# Redesigning a minibinder against ATP synthase subunit delta

The target is ATP synthase subunit delta from an Acidobacteriota bacterium.

Target sequence: MIGKIAMRYASALVDLALEKGEQDVVRDELGYFSELMRSVPSIALAFANPAVTRPEKERLLDALLQRTRPTRLTENFLRLLVKNDRFQHLEEMYAAFLKELDNRMGIVTADVVSAHPLTEDQSQLLKRRLEQLTGKRVRLNASTEPELIGGVIVRIGSEVYDGSIQTQLERLRRQLAEQF

Starting binder: MSLAERFRAAFERGDVDLEALAREVEREARREGSLPMILPLETAVELGPRYFPLADELYEYFERRRRRRR

Predicted complex (target, then binder):
């Protein structure tokens, strides 16, 4: 339920942000508010609390907007969330916004798990090869699992792709493991 | 004296009497017709991030009291 609603809100916001060329600043501003909700428990709790009325939530948001002064687009979006009693889901809205923006920009995320941190050269090589294989820009999301045996796991999690791409990804994983 | 001025004074003294502040919050919340757990949050947002821990304490204080009345 909330995932579909978040995608609808995010899709509308991405449309408007791209039209205005403001997608980068809106991303950063939503990220700030998402982090605020995570790092200040009473703010998140206040927006989720059924004992807190909508006018009281609106006053809290007004105070936040006076302090932060985001773009009009971000401001209007946040006000809409409070009006519809959905501000407590801002983290989901932000995640959906990032995913939809990446989709529109032709960016895919590749999750890479390795036993040791990739060097800068290894990361650039992997990114370049994945971009060749997918035809899209690639953001690497690297992590380390020291107990991993035999190299590197690479997943491209949000795209539908055919078996030839899977085979070529496996060949690339083996090539990287042979180098280190 | 506004609630913001009381917060600032307590913080600058380095000695926060939570019970005394809670009484002042309750007074001001009654005047405004708002919940006492929200008013400290609004005040801390106006004053800046260093006051957020105090607002968290007061929110928790009043939320616990609200729940006991149930």
């Amino acid at each position: 339920m909330i995932g579909k609603i978040a995608m609808r809100y995010a899709s509308a916001l991405v449309d408007l942000a791209l039209e205005k060329g403001e997608q980068d600043v809106v991303r950063d501003e939503l990220g700030y508010f998402s982090e605020l909700m995570r790092s200040v428990p009473s703010i998140a709790l206040a927006f989720a609390n059924p004992a807190v009325t909508r006018p009281e939530k609106e006053r809290l948001l007004d105070a936040l907007l006076q302090r932060t002064r985001p773009t009009r687009l971000t401001e209007n979006f946040l006000r809409l969330l409070v009006k519809n009693d959905r501000f407590q889901h801002l983290e989901e809205m932000y995640a959906a916004f990032l995913k939809e923006l990446d989709n529109r920009m032709g960016i895919v995320t590749a999750d890479v798990v390795s036993a040791h941190p990739l060097t800068e050269d290894q990361s650039q090589l992997l990114k370049r090869r994945l971009e060749q294989l997918t035809g899209k820009r690639v953001r690497l999301n690297a992590s380390t699992e020291p107990e991993l045996i035999g190299g590197v796991i690479v997943r491209i999690g949000s795209e539908v792709y055919d078996g030839s791409i899977q085979t070529q990804l496996e060949r690339l994983r083996r090539q990287l493991a042979e180098q280190f | 004296m506004s609630l913001a001025e009381r917060f600032r004074a307590a913080f600058e003294r380095g000695d926060v009497d939570l019970e005394a502040l809670a009484r002042e919050v309750e007074r001001e919340a009654r005047r405004e017709g708002s919940l006492p757990m929200i008013l400290p949050l609004e005040t801390a947002v106006e004053l800046g991030p260093r006051y957020f821990p105090l607002a968290d304490e007061l929110y928790e204080y009043f939320e616990r009291r609200r729940r006991r009345r149930r």

Every structure and binding outcome here is a computed prediction, and may not hold in a real experiment.

## Round 1: P49V, Y59D, E63R

All three changes fell in the binder's fourth helix. P49 grazed target R67, Y59 lay against target S42, L45 and A46, and both Y59 and E63 hydrogen-bonded to target N49.

The variant scored far below the starting binder, which remained the working design. No reliable bound pose emerged. Aspartate cannot cover the surface a tyrosine ring does, and both partners of target N49 were replaced at once, so that patch may have come apart.

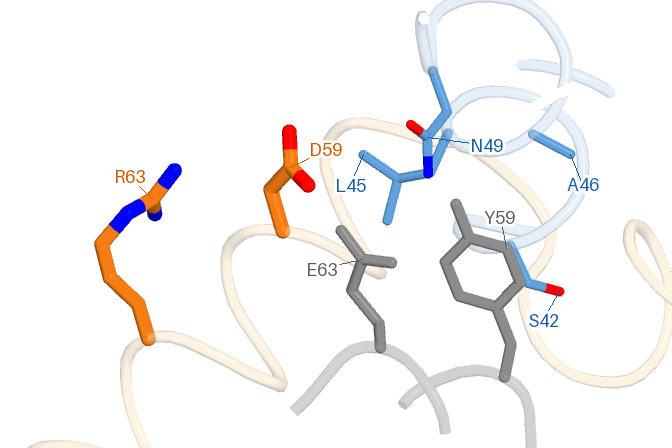
Y59D and E63R laid onto the earlier pose, with old side chains in gray, new ones in orange, and target S42, L45, A46 and N49 in blue. In every panel, a dashed line is a polar contact in that particular model; the text counts only contacts that most of the models share.

## Round 2: L35M, E42I, R68A

Binder L35, in a loop, touched target V52 and E56, with a backbone hydrogen bond to the latter. E42, in the third helix, formed a salt bridge with target R59 and rested on target L60. R68 had no steady contact.

This combination scored far above the working design and replaced it. M35 kept the same neighbors, though this model lacked the hydrogen bond. I42 gave up the salt bridge and packed against target R59, L60 and A63. Isoleucine plausibly suits that largely nonpolar surface better than a charged glutamate, but no change was tested alone.

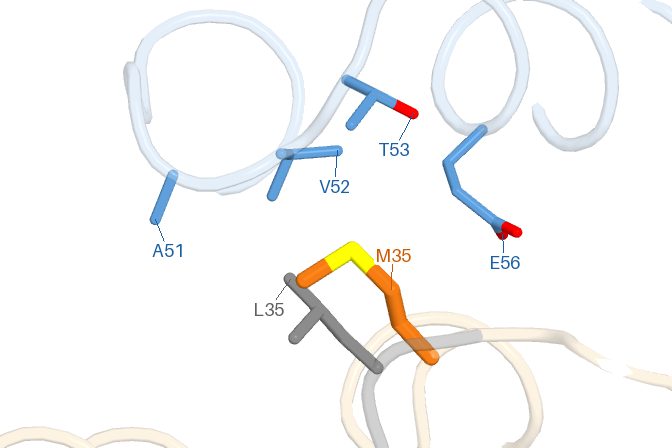
L35M beside target A51, V52, T53 and E56.

## Round 3: V45F, E63R, R64A

In the binder's third helix, V45 sat against target A63 and L64. In the fourth, E63 bonded to target N49, while R64 had no lasting partner.

The result fell far below the working design. F45 reached further, adding target I43 and L60 and a backbone hydrogen bond to target R67, but R63 lost the link to target N49. That loss, or crowding by the ring, may have outweighed the extra packing.

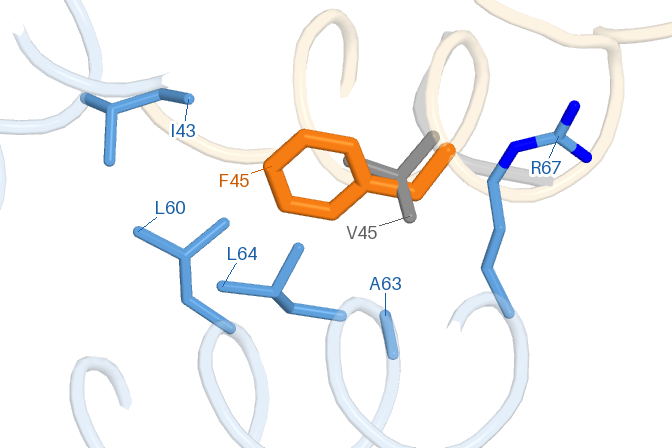
V45F among target I43, L60, A63, L64 and R67.

## Round 4: P40L, E46I, F52G

Binder P40 made no steady contact, and E46, further along the third helix, had a backbone hydrogen bond with target R67. F52, in the fourth helix, covered target L36 and V40.

Scoring far below the working design, this variant had no dependable pose. F52G is a natural suspect, since glycine both removes a hydrophobic contact and tends to destabilize a helix.

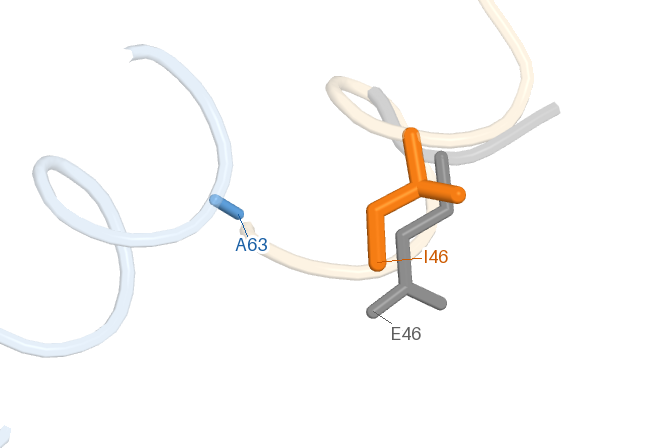
E46I laid onto the earlier pose, near target A63.

## Round 5: F11V, E57A

Neither F11, in the binder's first helix, nor E57, in its fourth, held a steady contact with the target.

The pair scored above the working design and was carried forward. The new residues did not engage the target either. Binder S34 lost a hydrogen bond to target R59, and I42 lost touch with target A63, so the contacts don't explain the gain. An effect on the binder's own fold is possible.

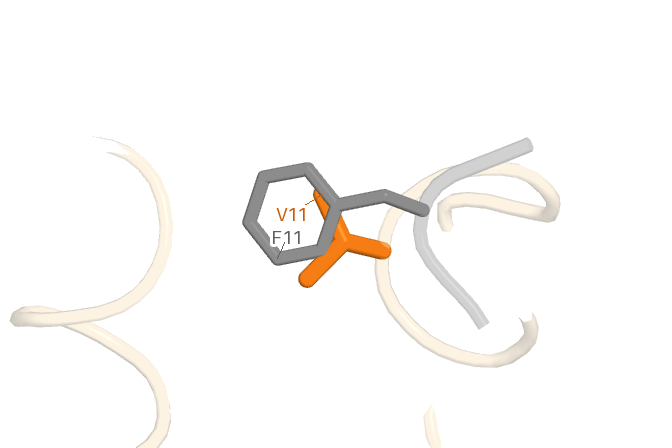
F11V, with no target residue close enough to draw.

## Round 6: E12D, T43V, R70Q

These changes touched the binder's first helix, third helix and tail, replacing residues with no stable target partner.

The variant scored level with the working design and was not adopted. The replacements also stayed clear of the target, which probably explains the tolerance.

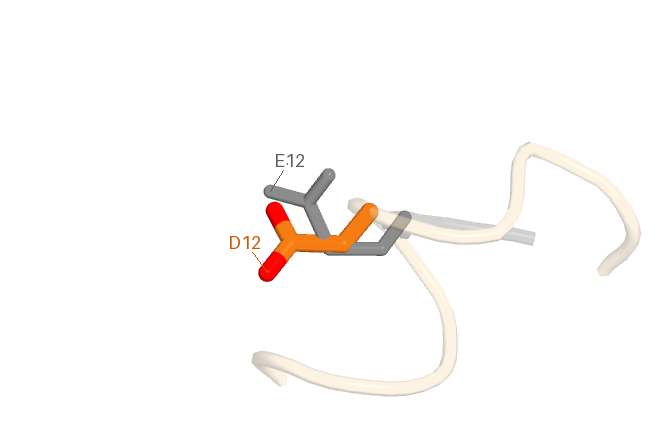
E12D, with no target residue nearby.

## Round 7: A22G, Y61R

Binder A22 sat in the second helix and Y61 in the fourth, neither in regular contact with the target.

This pair scored below the working design. The new residues made no steady contacts, yet binder M35 and I38 both left target V52, with I38 moving to target L60. Glycine in a helix or the loss of an aromatic ring could have altered how the binder presents its surface.

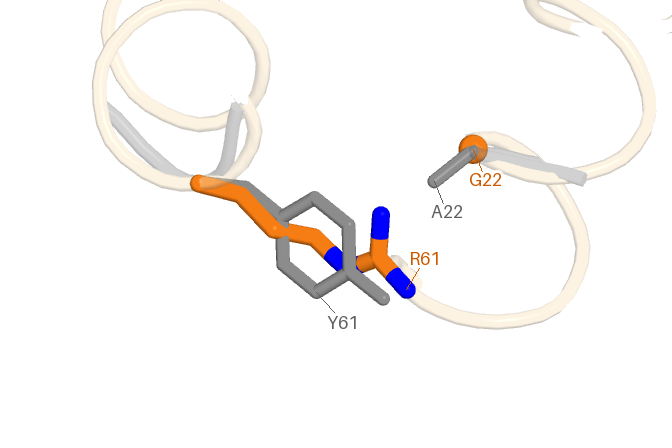
A22G and Y61R, with no target residue in range.

## Round 8: S34D, I38L, I42L

The binder's loop residue S34 brushed target E56 and R59. In the third helix, I38 rested on target V52, and I42 on target R59 and L60.

Together the changes scored far below the working design. D34 formed a salt bridge with target R59, but binder E32 lost its own, so one bridge simply replaced another. L42 kept the same partners, while L38 traded target V52 for E56. Moving a hydrophobic side chain from a valine to an acidic neighbor may have been costly.

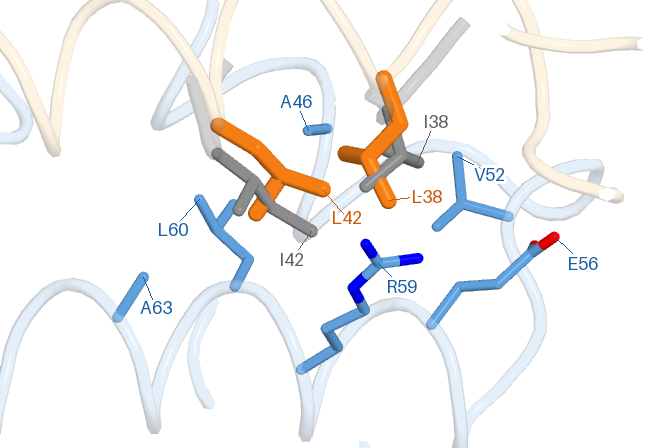
I42L and I38L with target A46, V52, E56, R59, L60 and A63.

## Round 9: V16P, A22G, T43V

Binder V16 lay in a loop, and like the helical A22 and T43 it had no steady target contact.

The outcome was about even with the working design, which stayed in place. None of the new residues engaged the target, although binder S34 regained its hydrogen bond to target R59. Since A22G was tolerated here, Y61R looks the likelier problem in round 7.

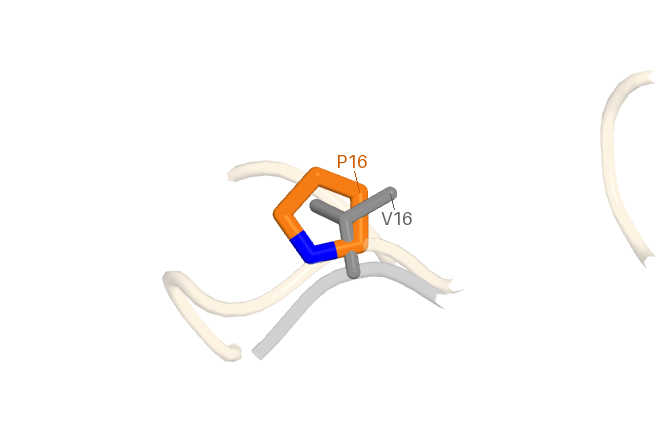
V16P, with no target residue within drawing distance.

## Round 10: L41Q, E63F, R66E

Binder L41, in the third helix, nestled against target S42 and L60. In the fourth, E63 bonded to target N49 and R66 leaned on target A51.

This set landed far below the working design. Q41 hydrogen-bonded to target S42 and touched target I43, but no longer reached target L60. F63 and E66 made no steady contacts, and binder Y59 lost target A46 and N49. A new polar bond apparently could not repay the lost packing and the release of target N49.

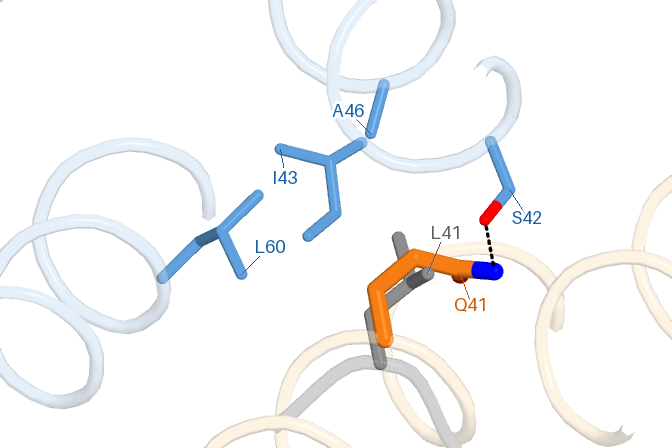
L41Q beside target S42, I43, A46 and L60.

## Round 11: I38M, A55K, D56E

Binder I38 touched target V52. In the fourth helix, A55 only skimmed target S42, whereas D56 packed against that serine and formed hydrogen bonds with it, including to its backbone.

The trio scored far below the working design. M38 spread across target A46, V52, E56 and L60, and K55 bonded to target S42. However, binder E56 had no steady partner, and F52 came away from target L36 and V40. The longer side chains may have pushed this end of the fourth helix out of place.

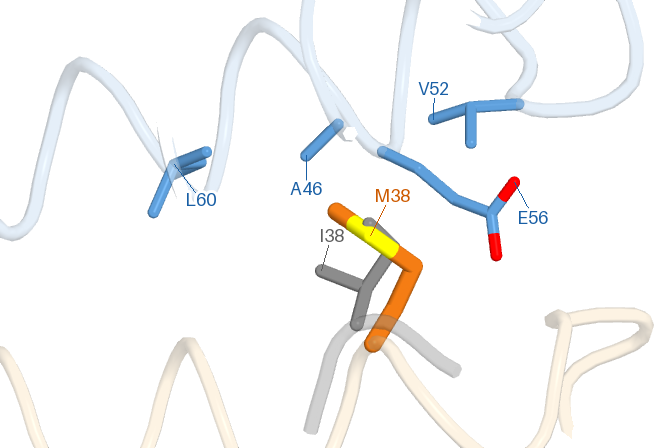
I38M among target A46, V52, E56 and L60.

## Round 12: V16P, Y61R

Two earlier changes were paired, in the binder's first connecting loop and fourth helix. Neither V16 nor Y61 had a steady target partner.

The variant came in below the working design. Neither replacement engaged the target, but binder I38 again shifted from target V52 to L60. Y61R is shared with round 7, and V16P was tolerated in round 9, suggesting that the tyrosine supports the interface indirectly.

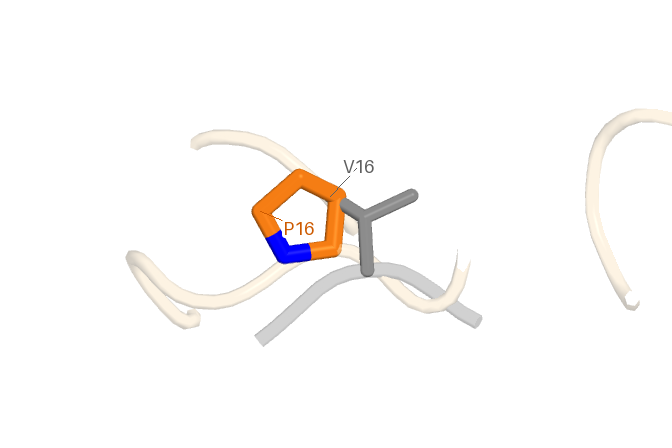
V16P, away from any target residue.

## Round 13: A55V, Y59T

Binder A55 lightly touched target S42. A turn further along the helix, Y59 spanned target S42, L45 and A46 and bonded to target N49.

These changes scored below the working design. V55 made a backbone hydrogen bond with target S42, and T59 bonded to and packed on that serine alone. Binder E63 also lost target N49, and R66 lost target A51. Threonine seems too short to hold the patch that tyrosine bridged.

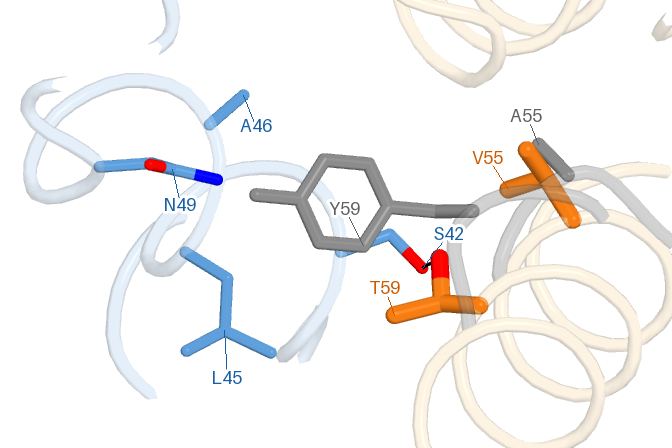
Y59T and A55V facing target S42, L45, A46 and N49.

## Round 14: I42L, D56E

Binder I42 lay on target R59 and L60, while D56 gripped the side chain and backbone of target S42.

Here the variant scored below the working design. L42 kept its partners, and this time binder E56 preserved the bonds to target S42 and also touched target V40. Elsewhere, binder M35 and I38 left target V52, and M37 moved onto it. Even these conservative swaps may have shifted the fit, though either could be responsible.

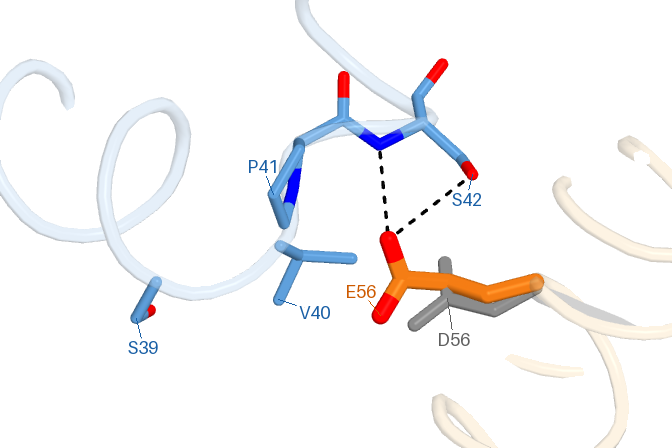
D56E beside target S39, V40, P41 and S42.

## Round 15: M37S, Y59W

The binder's loop residue M37 made glancing contact with target N49 and V52. Y59 covered target S42, L45 and A46, with its hydrogen bond to target N49.

The pair finished far below the working design. S37 had no steady contact, and W59 kept the packing but lost the bond. Binder I38 also left target V52, and L41 left target L60. Alongside the aspartate and threonine variants, this suggests that position 59 benefits from both tyrosine's ring and its hydroxyl.

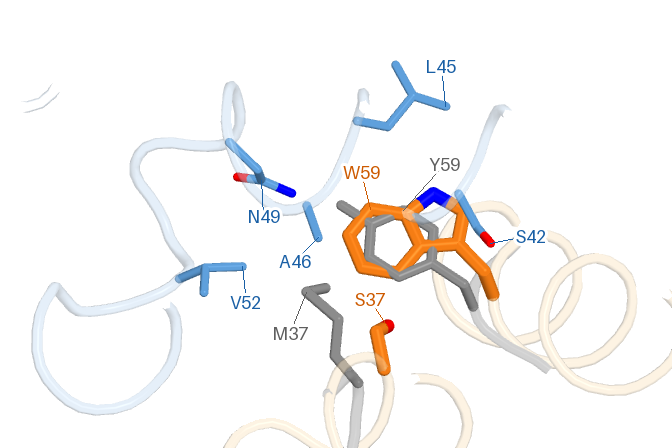
Y59W and M37S with target S42, L45, A46, N49 and V52.

## Round 16: M35W, V45I

In the working design, binder M35 touched target V52 and E56, again with a backbone hydrogen bond to the latter. V45 fitted against target A63 and L64.

Enlarging both put the variant far below the working design. W35 kept its hold on target E56 but exchanged target V52 for A51, while I45 added target I43 and R67. As with phenylalanine in round 3, broader contact at position 45 accompanied a poorer result, hinting at limited room. The tryptophan could also be responsible.

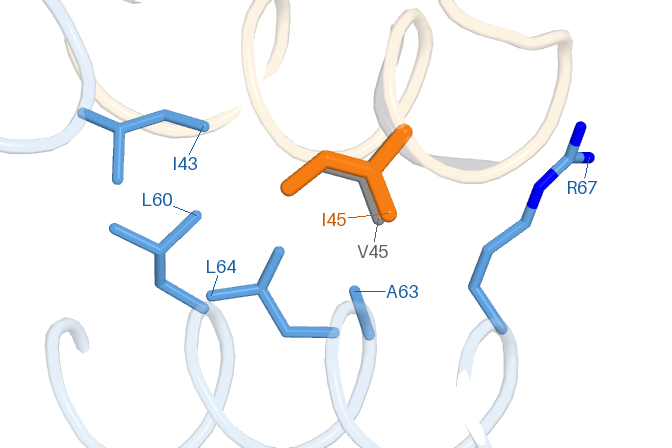
V45I among target I43, L60, A63, L64 and R67.

## Round 17: L41F, F52K, D56A

Binder L41 packed against target S42 and L60, F52 covered target L36 and V40, and D56 hydrogen-bonded to target S42.

This variant scored far below the working design and yielded no trustworthy pose. Lysine would bring a charge to a hydrophobic patch, alanine cannot make aspartate's side-chain bonds, and phenylalanine may crowd the leucine's site. Any of these could have contributed.

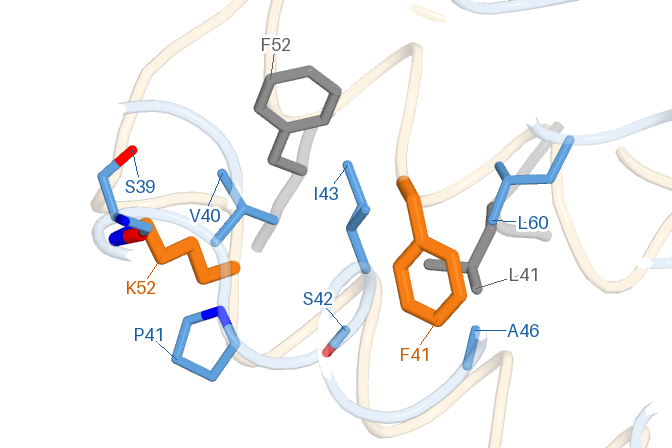
L41F and F52K near target S39, V40, P41, S42, I43, A46 and L60.

## Round 18: L41F, L47Q

Both changes lay in the binder's third helix, where L41 met target S42 and L60 and L47 just grazed target R67.

The result was far below the working design, again without a reliable pose. L41F now appeared in both this and the previous variant, suggesting that a rigid ring fits poorly here. L47Q could also have disturbed the binder's own packing.

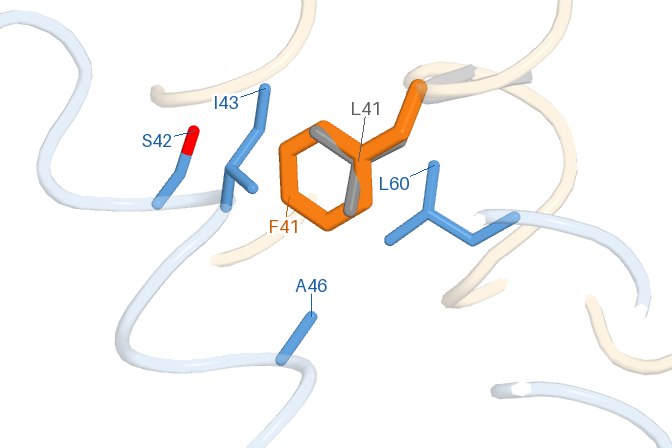
L41F beside target S42, I43, A46 and L60.

## What this target wants from a binder

The best design overall came from round 5 and carried F11V, L35M, E42I, E57A and R68A. It scored far above the starting binder, with a confidently predicted interface.

Final binder: MSLAERFRAAVERGDVDLEALAREVEREARREGSMPMILPLITAVELGPRYFPLADALYEYFERRRRARR

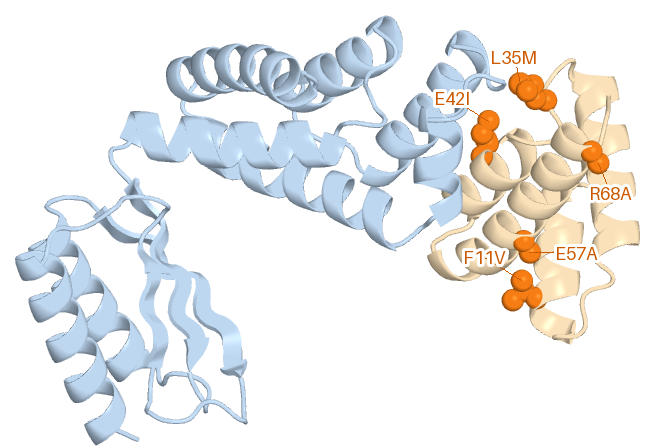
The final complex, with the target in pale blue, the binder in pale orange, and side chains that differ from the start as orange spheres.

The predictions favor moderately sized hydrophobic side chains along the binder's third helix and the loop before it. Binder M35 and I38 cover target V52, L41 and I42 meet target L60, and V45 fits against target A63 and L64. On either side, binder E32 forms a salt bridge with target R59, and E46 makes a backbone hydrogen bond with target R67.

On the fourth helix, they favor aromatic packing combined with well-placed polar groups. Binder F52 covers target L36 and V40, and the short acidic D56 bonds to target S42. Y59 lies across target S42, L45 and A46 and shares target N49 with binder E63, while R66 rests on target A51. Binder Y61 seems worth keeping despite having no steady contact.

The models argue against extra bulk at binder positions 35, 41 and 45, a polar residue at 41, removing the ring at 52, and giving up the bonds to target N49. Most of this evidence comes from grouped changes, so individual preferences remain inferences. Still, added contacts repeatedly failed to improve predicted binding, while the tolerated variants left these core side chains in place.